Engineer: The target is a helix-turn-helix domain-containing protein from Gammaproteobacteria: MNVRESSLIAYDTLKTADLGRQEKQVLAGVALLIRTGQHTDGWVSRRQIAQLTGLETSTVAARTNSLIAAHRLVESEELTPCPVTGRNVHKVGLPASGGRAAA

The starting nanobody is: QVQLVESGGGLVQAGGSLRLSCAASGLTSDIYAIGWFRQAPGKEREFVAAINFGGNTLYADSVKGRFTISRDNSKNTQYLQMNSLKPEDTAVYYCAAFRIGGGWANEDDDYWGQGTQVTVSS

In silico complex, binder last:
């Protein structure tokens, strides 16, 4: 990932015009969790997103899957404990910072 | 354009309370939340609390149950009510506006106030 790709993907405000309302809420929620240190190495749980956005967990699951398919979010390969539930889950992150070290 | 002005800081004894205010002007549609960070001398800046425009809140573990963030939509002002203050809460408190900006994807895209000092004496 280079700096240009990071600018275009991770905080992608130039591309949010194509996103639905709930997709924007989820993406902003992920960004906020990361910016506030409420993450592990750039990974956050869907439950954290639901708590932050006020969206139902099923809605967050659907919107994160859409954003992953659109390459706006990435999903972790590993299962790690969700800080809200304690259950091991696949987490999500931003493409520029989702589990990758910053340069 | 975007301006954030903190107020309400001061000296308070442990166990006391303060309410910080952050008056915002010039907010743009790409701002998705407003919040507080703090920085004590010799330490890195740390997150305290944030509120999105839907009213949902996020708190650092160290302040949960003691601090409450709220927002007055009519005044473009957000408040941090700090109760049960401890000496370790001593810091400069910064208001920040979080944006999905049109530029770099890092904290340099956020807007920051000048900070207000909170000192908690034992």
């Amino acid at each position: 990932m280079n700096v240009r790709e990071s600018s275009l993907i991770a905080y992608d405000t130039l591309k949010t015009a194509d996103l639905g309302r709930q997709e924007k809420q989820v993406l902003a929620g992920v960004a906020l969790l990361i910016r506030t240190g409420q993450h592990t190495d750039g990974w956050v749980s869907r439950r954290q997103i639901a708590q932050l956005t006020g969206l139902e967990t099923s809605t967050v699951a659907a919107r994160t899957n859409s954003l992953i398919a659109a390459h706006r979010l990435v999903e972790s390969e590993e299962l790690t404990p969700c800080p809200v539930t304690g259950r091991n889950v696949h987490k999500v992150g931003l493409p520029a910072s989702g589990g990758r070290a910053a340069a | 354009q975007v301006q954030l002005v903190e107020s309400g800081g001061g000296l308070v004894q442990a166990g006391g309370s303060l309410r910080l205010s952050c008056a915002a002007s010039g907010l743009t549609s790409d701002i998705y939340a407003i919040g507080w960070f703090r920085q004590a001398p010799g330490k890195e800046r740390e997150f305290v609390a944030a509120i999105n425009f839907g009213g949902n809140t996020l708190y650092a573990d160290s302040v949960k149950g003691r601090f409450t963030i709220s927002r007055d939509n009519s005044k473009n002002t957000q408040y941090l009510q700090m109760n049960s203050l401890k000496p370790e809460d001593t810091a400069v408190y910064y208001c920040a506006a979080f944006r999905i900006g049109g530029g770099w994807a890092n904290e340099d895209d956020d807007y920051w106030g000048q900070g207000t000092q909170v000192t908690v004496s034992s």

How does it sit, numbering each chain sequentially?

Analyst: Binder Tyr32, Ala33, Phe98 and Ile100 cover a helical patch formed by target Ala28, Ala31 and Leu32. CDR2 reaches target Leu52, Thr36 and Gln38, while binder Asp110 forms a salt bridge with target Arg35. All structures and binding outcomes here are computed, and none has been measured.

Engineer: What does Ile100Leu do? That CDR3 isoleucine rests against target Ala28.

Analyst: Predicted affinity is higher, and this mutant becomes the incumbent. Leucine keeps the contact, while a shifted pose brings binder Trp104 onto target Pro95 and Arg100, and binder Ala105 onto target Ala31. Moving the side chain's branch outward may let the loop settle better.

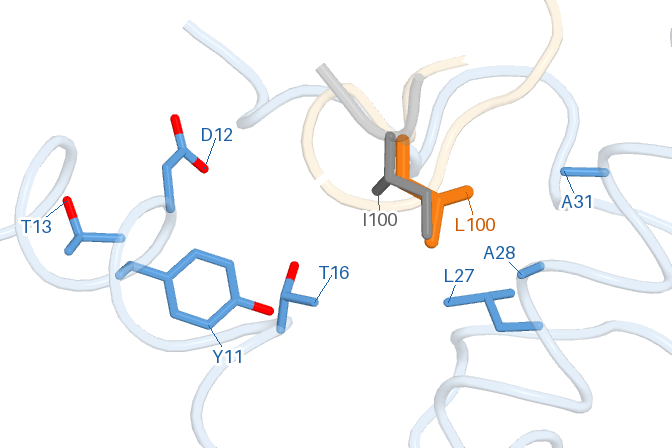
Ile100Leu near target Leu27, Ala28 and Ala31, with the old side chain gray, the new one orange and target residues blue. Dashes in these pictures mark polar contacts in a single prediction; only those that persist from model to model count as bonds in the text.

Engineer: And Gly102Trp? The glycine's backbone hydrogen-bonds to target Arg72.

Analyst: It is predicted to diminish binding. Tryptophan finds no stable partner, and binder Trp104 leaves target Pro95 and Arg100. Those losses apparently outweigh a new salt bridge from binder Glu107 to target Arg35.

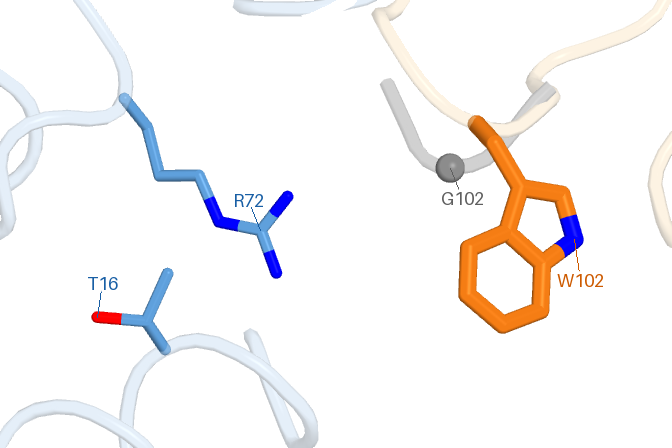
Gly102Trp with target Thr16 and Arg72.

Engineer: Take Asn56Val/Gly103Met. In CDR2, Asn56 lies against target Leu52; in CDR3, Gly103 grazes target Thr16, Leu27 and Arg72.

Analyst: The pair is inferior by the score. Valine keeps target Leu52 and methionine engages target Arg72, but the binder shifts and its Ala105 loses target Ala31. Either swap could be responsible.

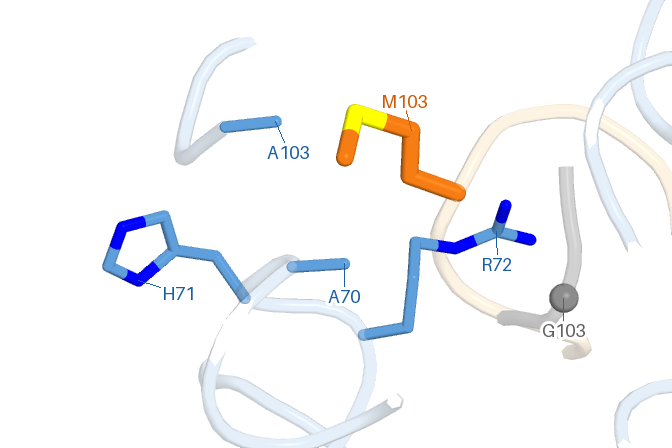
Gly103Met near target His71 and Arg72, with the old binder overlaid on the new pose.

Engineer: What about Asn56Ser alone, at that same contact with target Leu52?

Analyst: Predicted affinity is lower. Serine adds a hydrogen bond to that leucine's backbone, yet the pose moves, separating binder Leu100 from target Ala28 and binder Trp104 from target Arg100. The local gain seems to cost packing elsewhere.

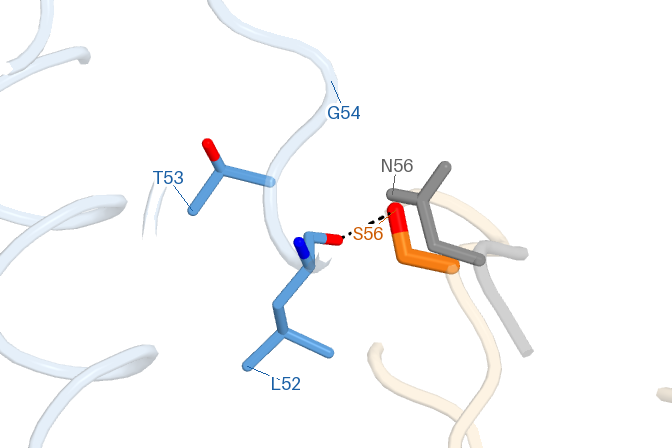
Asn56Ser beside target Leu52, Thr53 and Gly54.

Engineer: Does Gly103Lys matter, given the glycine's faint contacts?

Analyst: The score is essentially unchanged, so the incumbent stays. Lysine holds no lasting contact, and binder Trp104 trades target Pro95 and Arg100 for Ala31 and Leu94. The loop may have several comparable resting places.

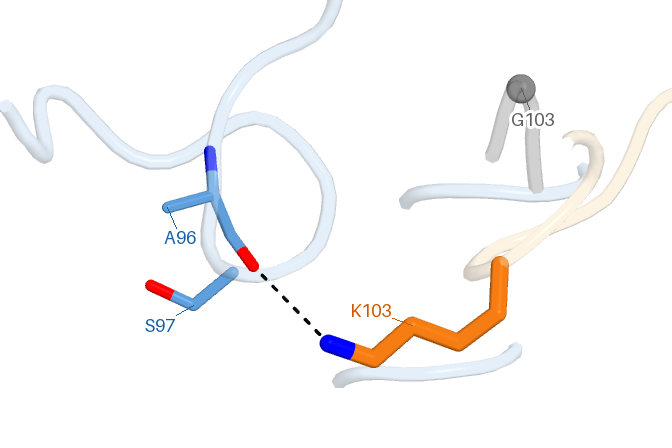
Gly103Lys with target Ala96 and Ser97, the old binder overlaid on the new pose.

Engineer: Consider Asn56Tyr/Leu58Lys. Both old residues touch target Leu52, and binder Leu58 also covers target Thr36 and Gln38.

Analyst: That is predicted to destabilize the complex severely. No reliable pose emerges, so there are no contacts to interpret. Added bulk or a partly buried charge could be the cause.

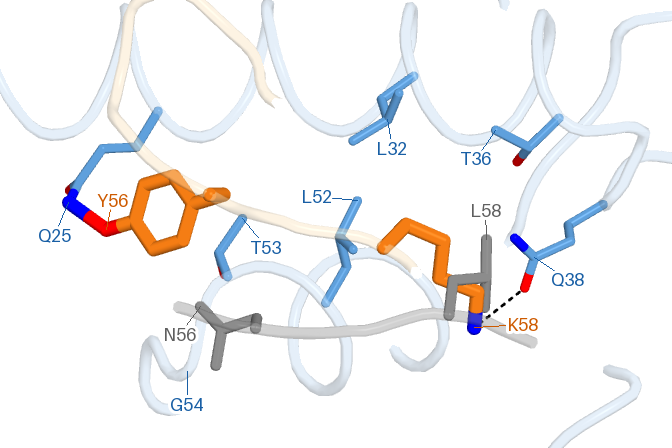
Asn56Tyr/Leu58Lys with target Thr36, Gln38 and Leu52.

Engineer: How about Ile34Met/Asn52Leu? Ile34 in CDR1 makes no regular target contact, and Asn52 in CDR2 now only brushes target Leu52.

Analyst: This is predicted to boost binding and becomes the incumbent. The new leucine nestles against target Ala28, Leu32 and Leu52, while methionine stays off the interface. Binder Ala50 gains target Leu32 and binder Asn56 gains target Thr53, though binder Leu100 loses target Ala28. Covering a hydrophobic patch is a plausible explanation, but the swaps are not separated.

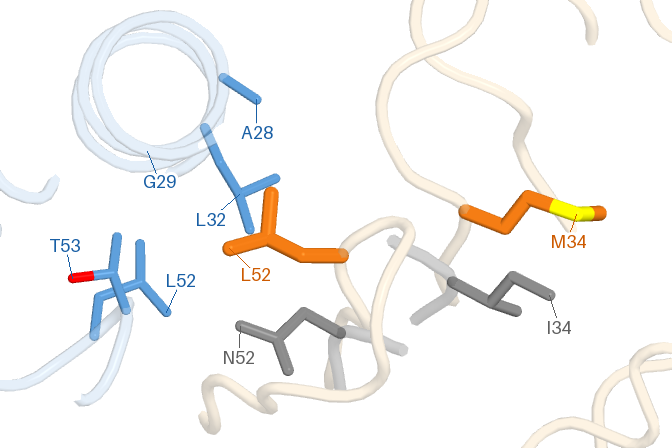
Ile34Met/Asn52Leu with target Ala28, Leu32 and Leu52.

Engineer: And Gly102Tyr, with that glycine now lacking a steady partner?

Analyst: Predicted affinity holds level, so it is not kept. Tyrosine only skims target Leu14 and Lys15, probably burying too little to matter.

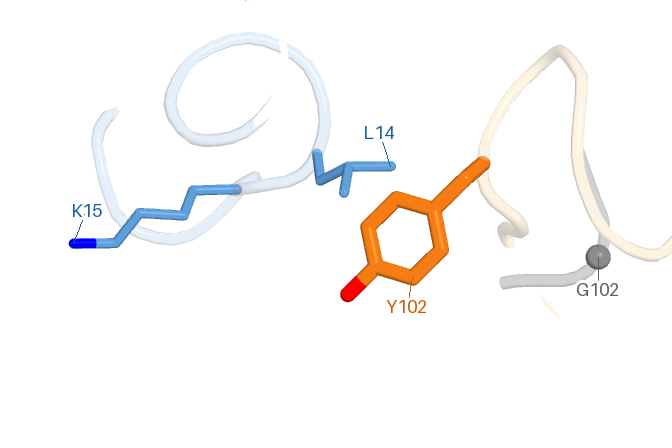
Gly102Tyr near target Leu14 and Lys15, with the old binder overlaid on the new pose.

Engineer: What of Ser29Asn/Tyr32Arg in CDR1? Ser29 is off the interface, while Tyr32 covers target Ala28, Ala31 and Leu32.

Analyst: By the score it is inferior. Asparagine remains unengaged, arginine scarcely reaches target Ala28, and binder Leu58 slips off target Leu32. Despite new CDR3 contacts, a charged chain is likely a poor replacement for a ring on this nonpolar surface.

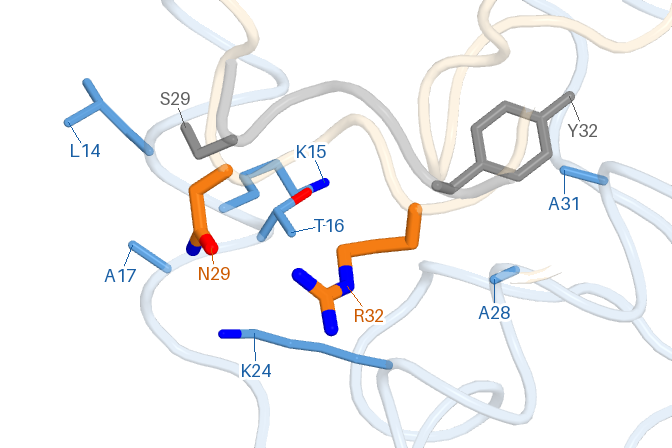
Ser29Asn/Tyr32Arg with target Lys24, Ala28 and Ala31.

Engineer: Take Phe98Trp/Trp104His in CDR3. Phe98 sits on target Leu32 and Arg35, and Trp104 on target Gly98.

Analyst: Predicted binding is about the same, and the incumbent stands. Tryptophan preserves the phenylalanine's contacts, while histidine lies along target Pro95, Ala96 and Ser97 in a shifted pose. Both positions may tolerate different rings.

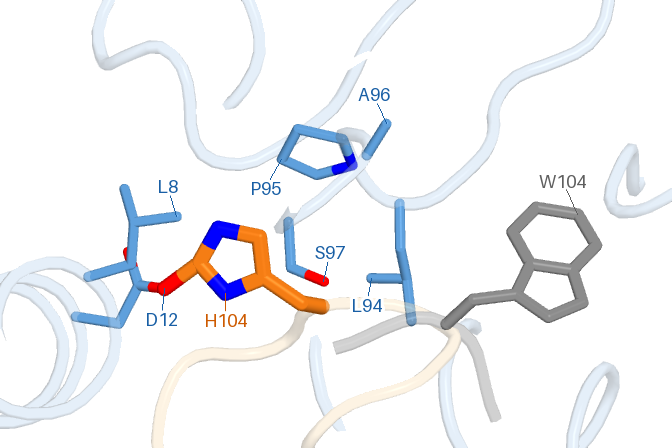
Trp104His beside target Pro95, Ala96 and Ser97, with the old binder overlaid on the new pose.

Engineer: And Phe98Gln/Gly102Ile, replacing that same phenylalanine and the unengaged glycine?

Analyst: Predicted affinity is much lower. Glutamine hardly meets target Leu32 and Arg35, and binder Leu52 loses target Ala28, although the isoleucine's backbone hydrogen-bonds to target Asp12. Since this incumbent tolerates tyrosine at 102, losing the ring at 98 is the likelier cause.

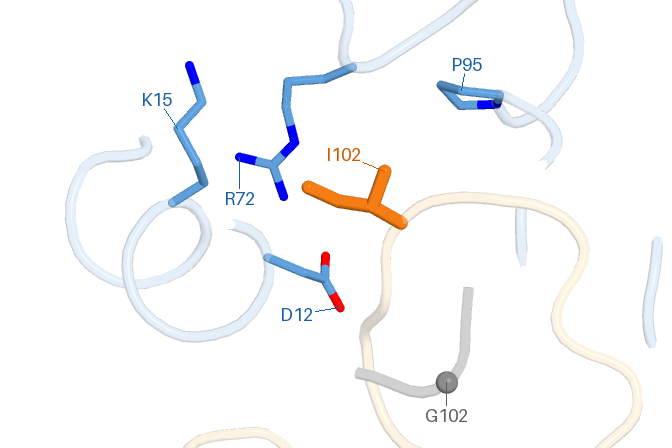
Gly102Ile near target Asp12 and Lys15, with the old binder overlaid on the new pose.

Engineer: What does Leu52Phe/Leu100Ile do? Binder Leu52 contacts target Ala28, Leu32 and Leu52; Leu100 grazes target Leu14, Leu27 and Ala31.

Analyst: The score hardly moves, so neither is carried forward. Phenylalanine extends to target Gln25, Gly29 and Thr53, and isoleucine meets target Leu27 and Ala28. The contacts don't explain why broader coverage brings no gain.

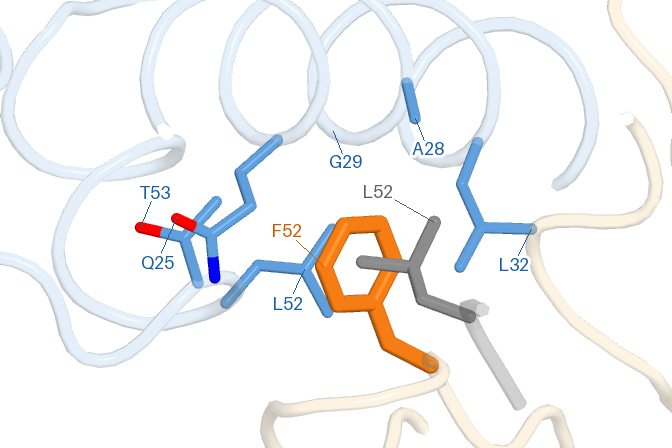
Leu52Phe among target Gln25, Ala28, Leu32 and Leu52.

Engineer: What about Leu58Gly? That leucine spans target Leu32, Thr36 and Gln38.

Analyst: It is predicted to diminish binding sharply. Glycine keeps none of those contacts, and as the pose shifts, binder Ala33 also loses target Leu32. The leucine probably braces the central hydrophobic cluster.

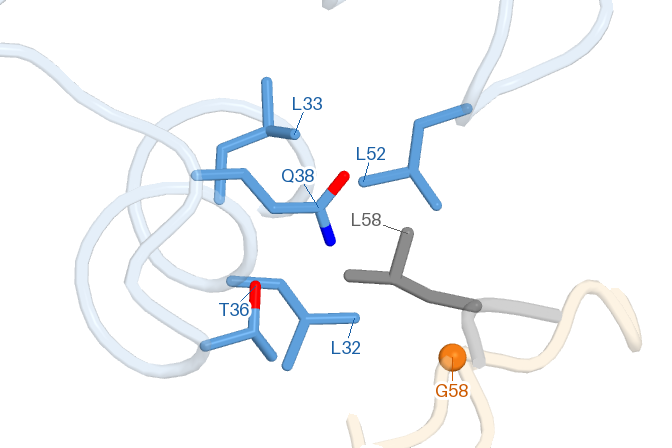
Leu58Gly with target Leu32, Thr36 and Gln38.

Engineer: Consider Tyr32Trp/Arg99Lys. The tyrosine lies over target Ala28, Ala31 and Leu32; the CDR3 arginine has no consistent target contact.

Analyst: This mutant is far inferior by the score. Lysine stays unengaged and tryptophan retains target Ala28 and Leu32, but binder Ala33 and Ala50 lose target Leu32, and binder Leu52 loses target Ala28. The larger ring may pry its neighbors away, though the lysine could contribute.

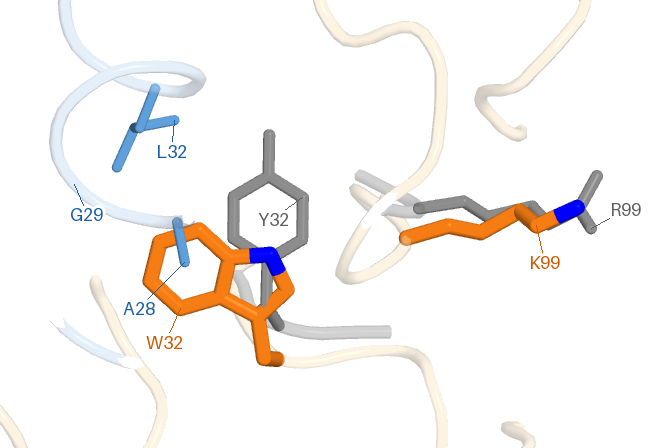
Tyr32Trp/Arg99Lys with target Ala28, Gly29 and Leu32, the old binder overlaid on the new pose.

Engineer: And Ala105Tyr, where the CDR3 alanine just brushes target Arg35?

Analyst: Predicted affinity is comparable, leaving the incumbent in place. Tyrosine fits against target Ala31, Arg35 and Leu94, so there seems to be room, but no evident benefit from filling it.

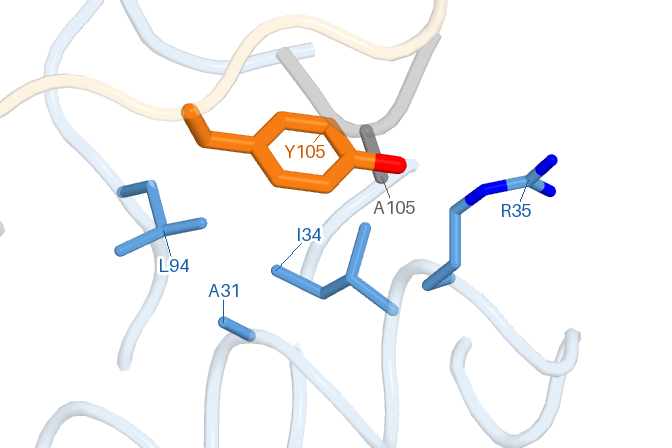
Ala105Tyr beside target Ala31, Arg35 and Leu94, with the old binder overlaid on the new pose.

Engineer: Take Leu52Tyr/Asn56Trp. The leucine touches target Ala28, Leu32 and Leu52, and the asparagine target Leu52 and Thr53.

Analyst: The pair is predicted to destabilize the complex. Tyrosine keeps only target Ala28, tryptophan spreads over the leucine's former patch, and binder Ala33 loses target Leu32. The large rings may be competing for one surface.

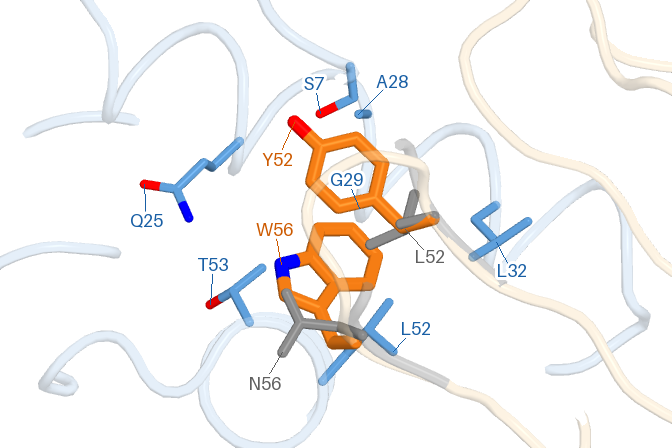
Leu52Tyr/Asn56Trp with target Ala28, Leu32 and Leu52, the old binder overlaid on the new pose.

Engineer: How about Trp104Tyr/Asp110Ile? Trp104 rests on target Gly98, and Asp110 makes the salt bridge to target Arg35.

Analyst: Predicted affinity is higher, making this the incumbent. Tyrosine lines target Pro95, Ala96, Ser97 and Arg100, while isoleucine leans on target Arg35. That arginine now hydrogen-bonds to the backbone of binder Tyr104 and Ala105 and pairs with binder Asp109. CDR2 gives up some packing, but the reseated CDR3 seems to more than compensate. Neither swap can be credited alone.

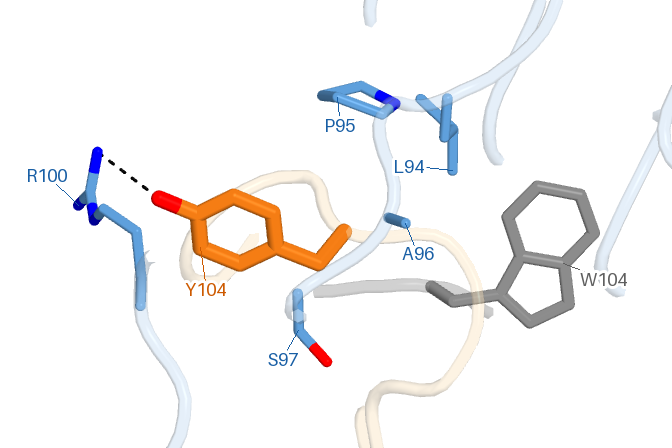
Trp104Tyr along target Pro95, Ala96, Ser97 and Arg100, with the old binder overlaid on the new pose.

Engineer: And Leu52Lys/Gly103Leu? Binder Leu52 meets target Leu32 and Leu52; Gly103 lightly touches target Leu94 and Pro95.

Analyst: Predicted binding is greatly diminished. Lysine keeps both contacts and hydrogen-bonds to the target Leu52 backbone, and the new leucine reaches target Leu27, Ala31 and Leu94. However, binder Tyr32 loses its hydrogen bond to target Leu32, and binder Ala50 its packing there. A charge amid leucines or a crowded CDR3 could be responsible.

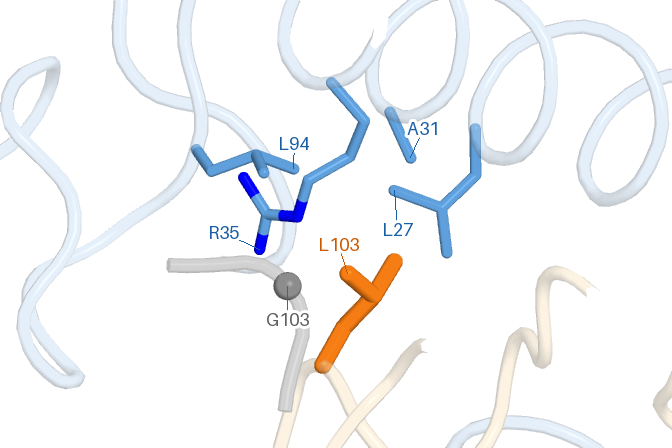
Gly103Leu near target Leu27, Ala31, Arg35 and Leu94.

Engineer: Which design comes out best overall?

Analyst: The one carrying Ile34Met/Asn52Leu/Ile100Leu/Trp104Tyr/Asp110Ile, which is far superior to the start by the score and has a confidently predicted interface: QVQLVESGGGLVQAGGSLRLSCAASGLTSDIYAMGWFRQAPGKEREFVAAILFGGNTLYADSVKGRFTISRDNSKNTQYLQMNSLKPEDTAVYYCAAFRLGGGYANEDDIYWGQGTQVTVSS

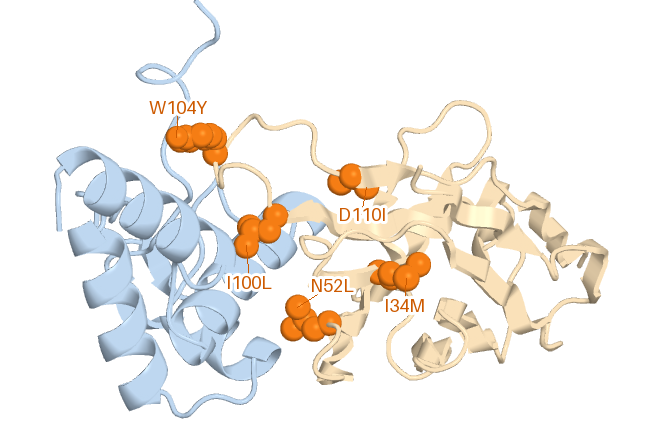
The whole final complex, with the target pale blue, the binder pale orange and side chains differing from the start as orange spheres.

Engineer: So what does this target want from a binder?

Analyst: The predictions favor a snug, uncharged cluster around target Leu32: binder tyrosine at 32, alanines at 33 and 50, leucine or possibly phenylalanine at 52, and an aromatic ring at 98. Binder Leu58 covers target Thr36 and Gln38, and every mutant replacing binder Asn56 scores lower. In CDR3, they favor leucine at 100 and the pairing of Tyr104, along the target's Pro95 loop, with Ile110, while backbone hydrogen bonds and binder Asp109 hold target Arg35.

They argue against stripping the side chain from binder position 58. Less certainly, because the evidence comes from paired swaps, they disfavor positive charge at 32, 52 or 58, glutamine at 98, and bulkier rings at 32 or 56. Enlarging 102, 103 or 105 brings no predicted gain, and new contacts seldom help when packing around target Leu32 loosens.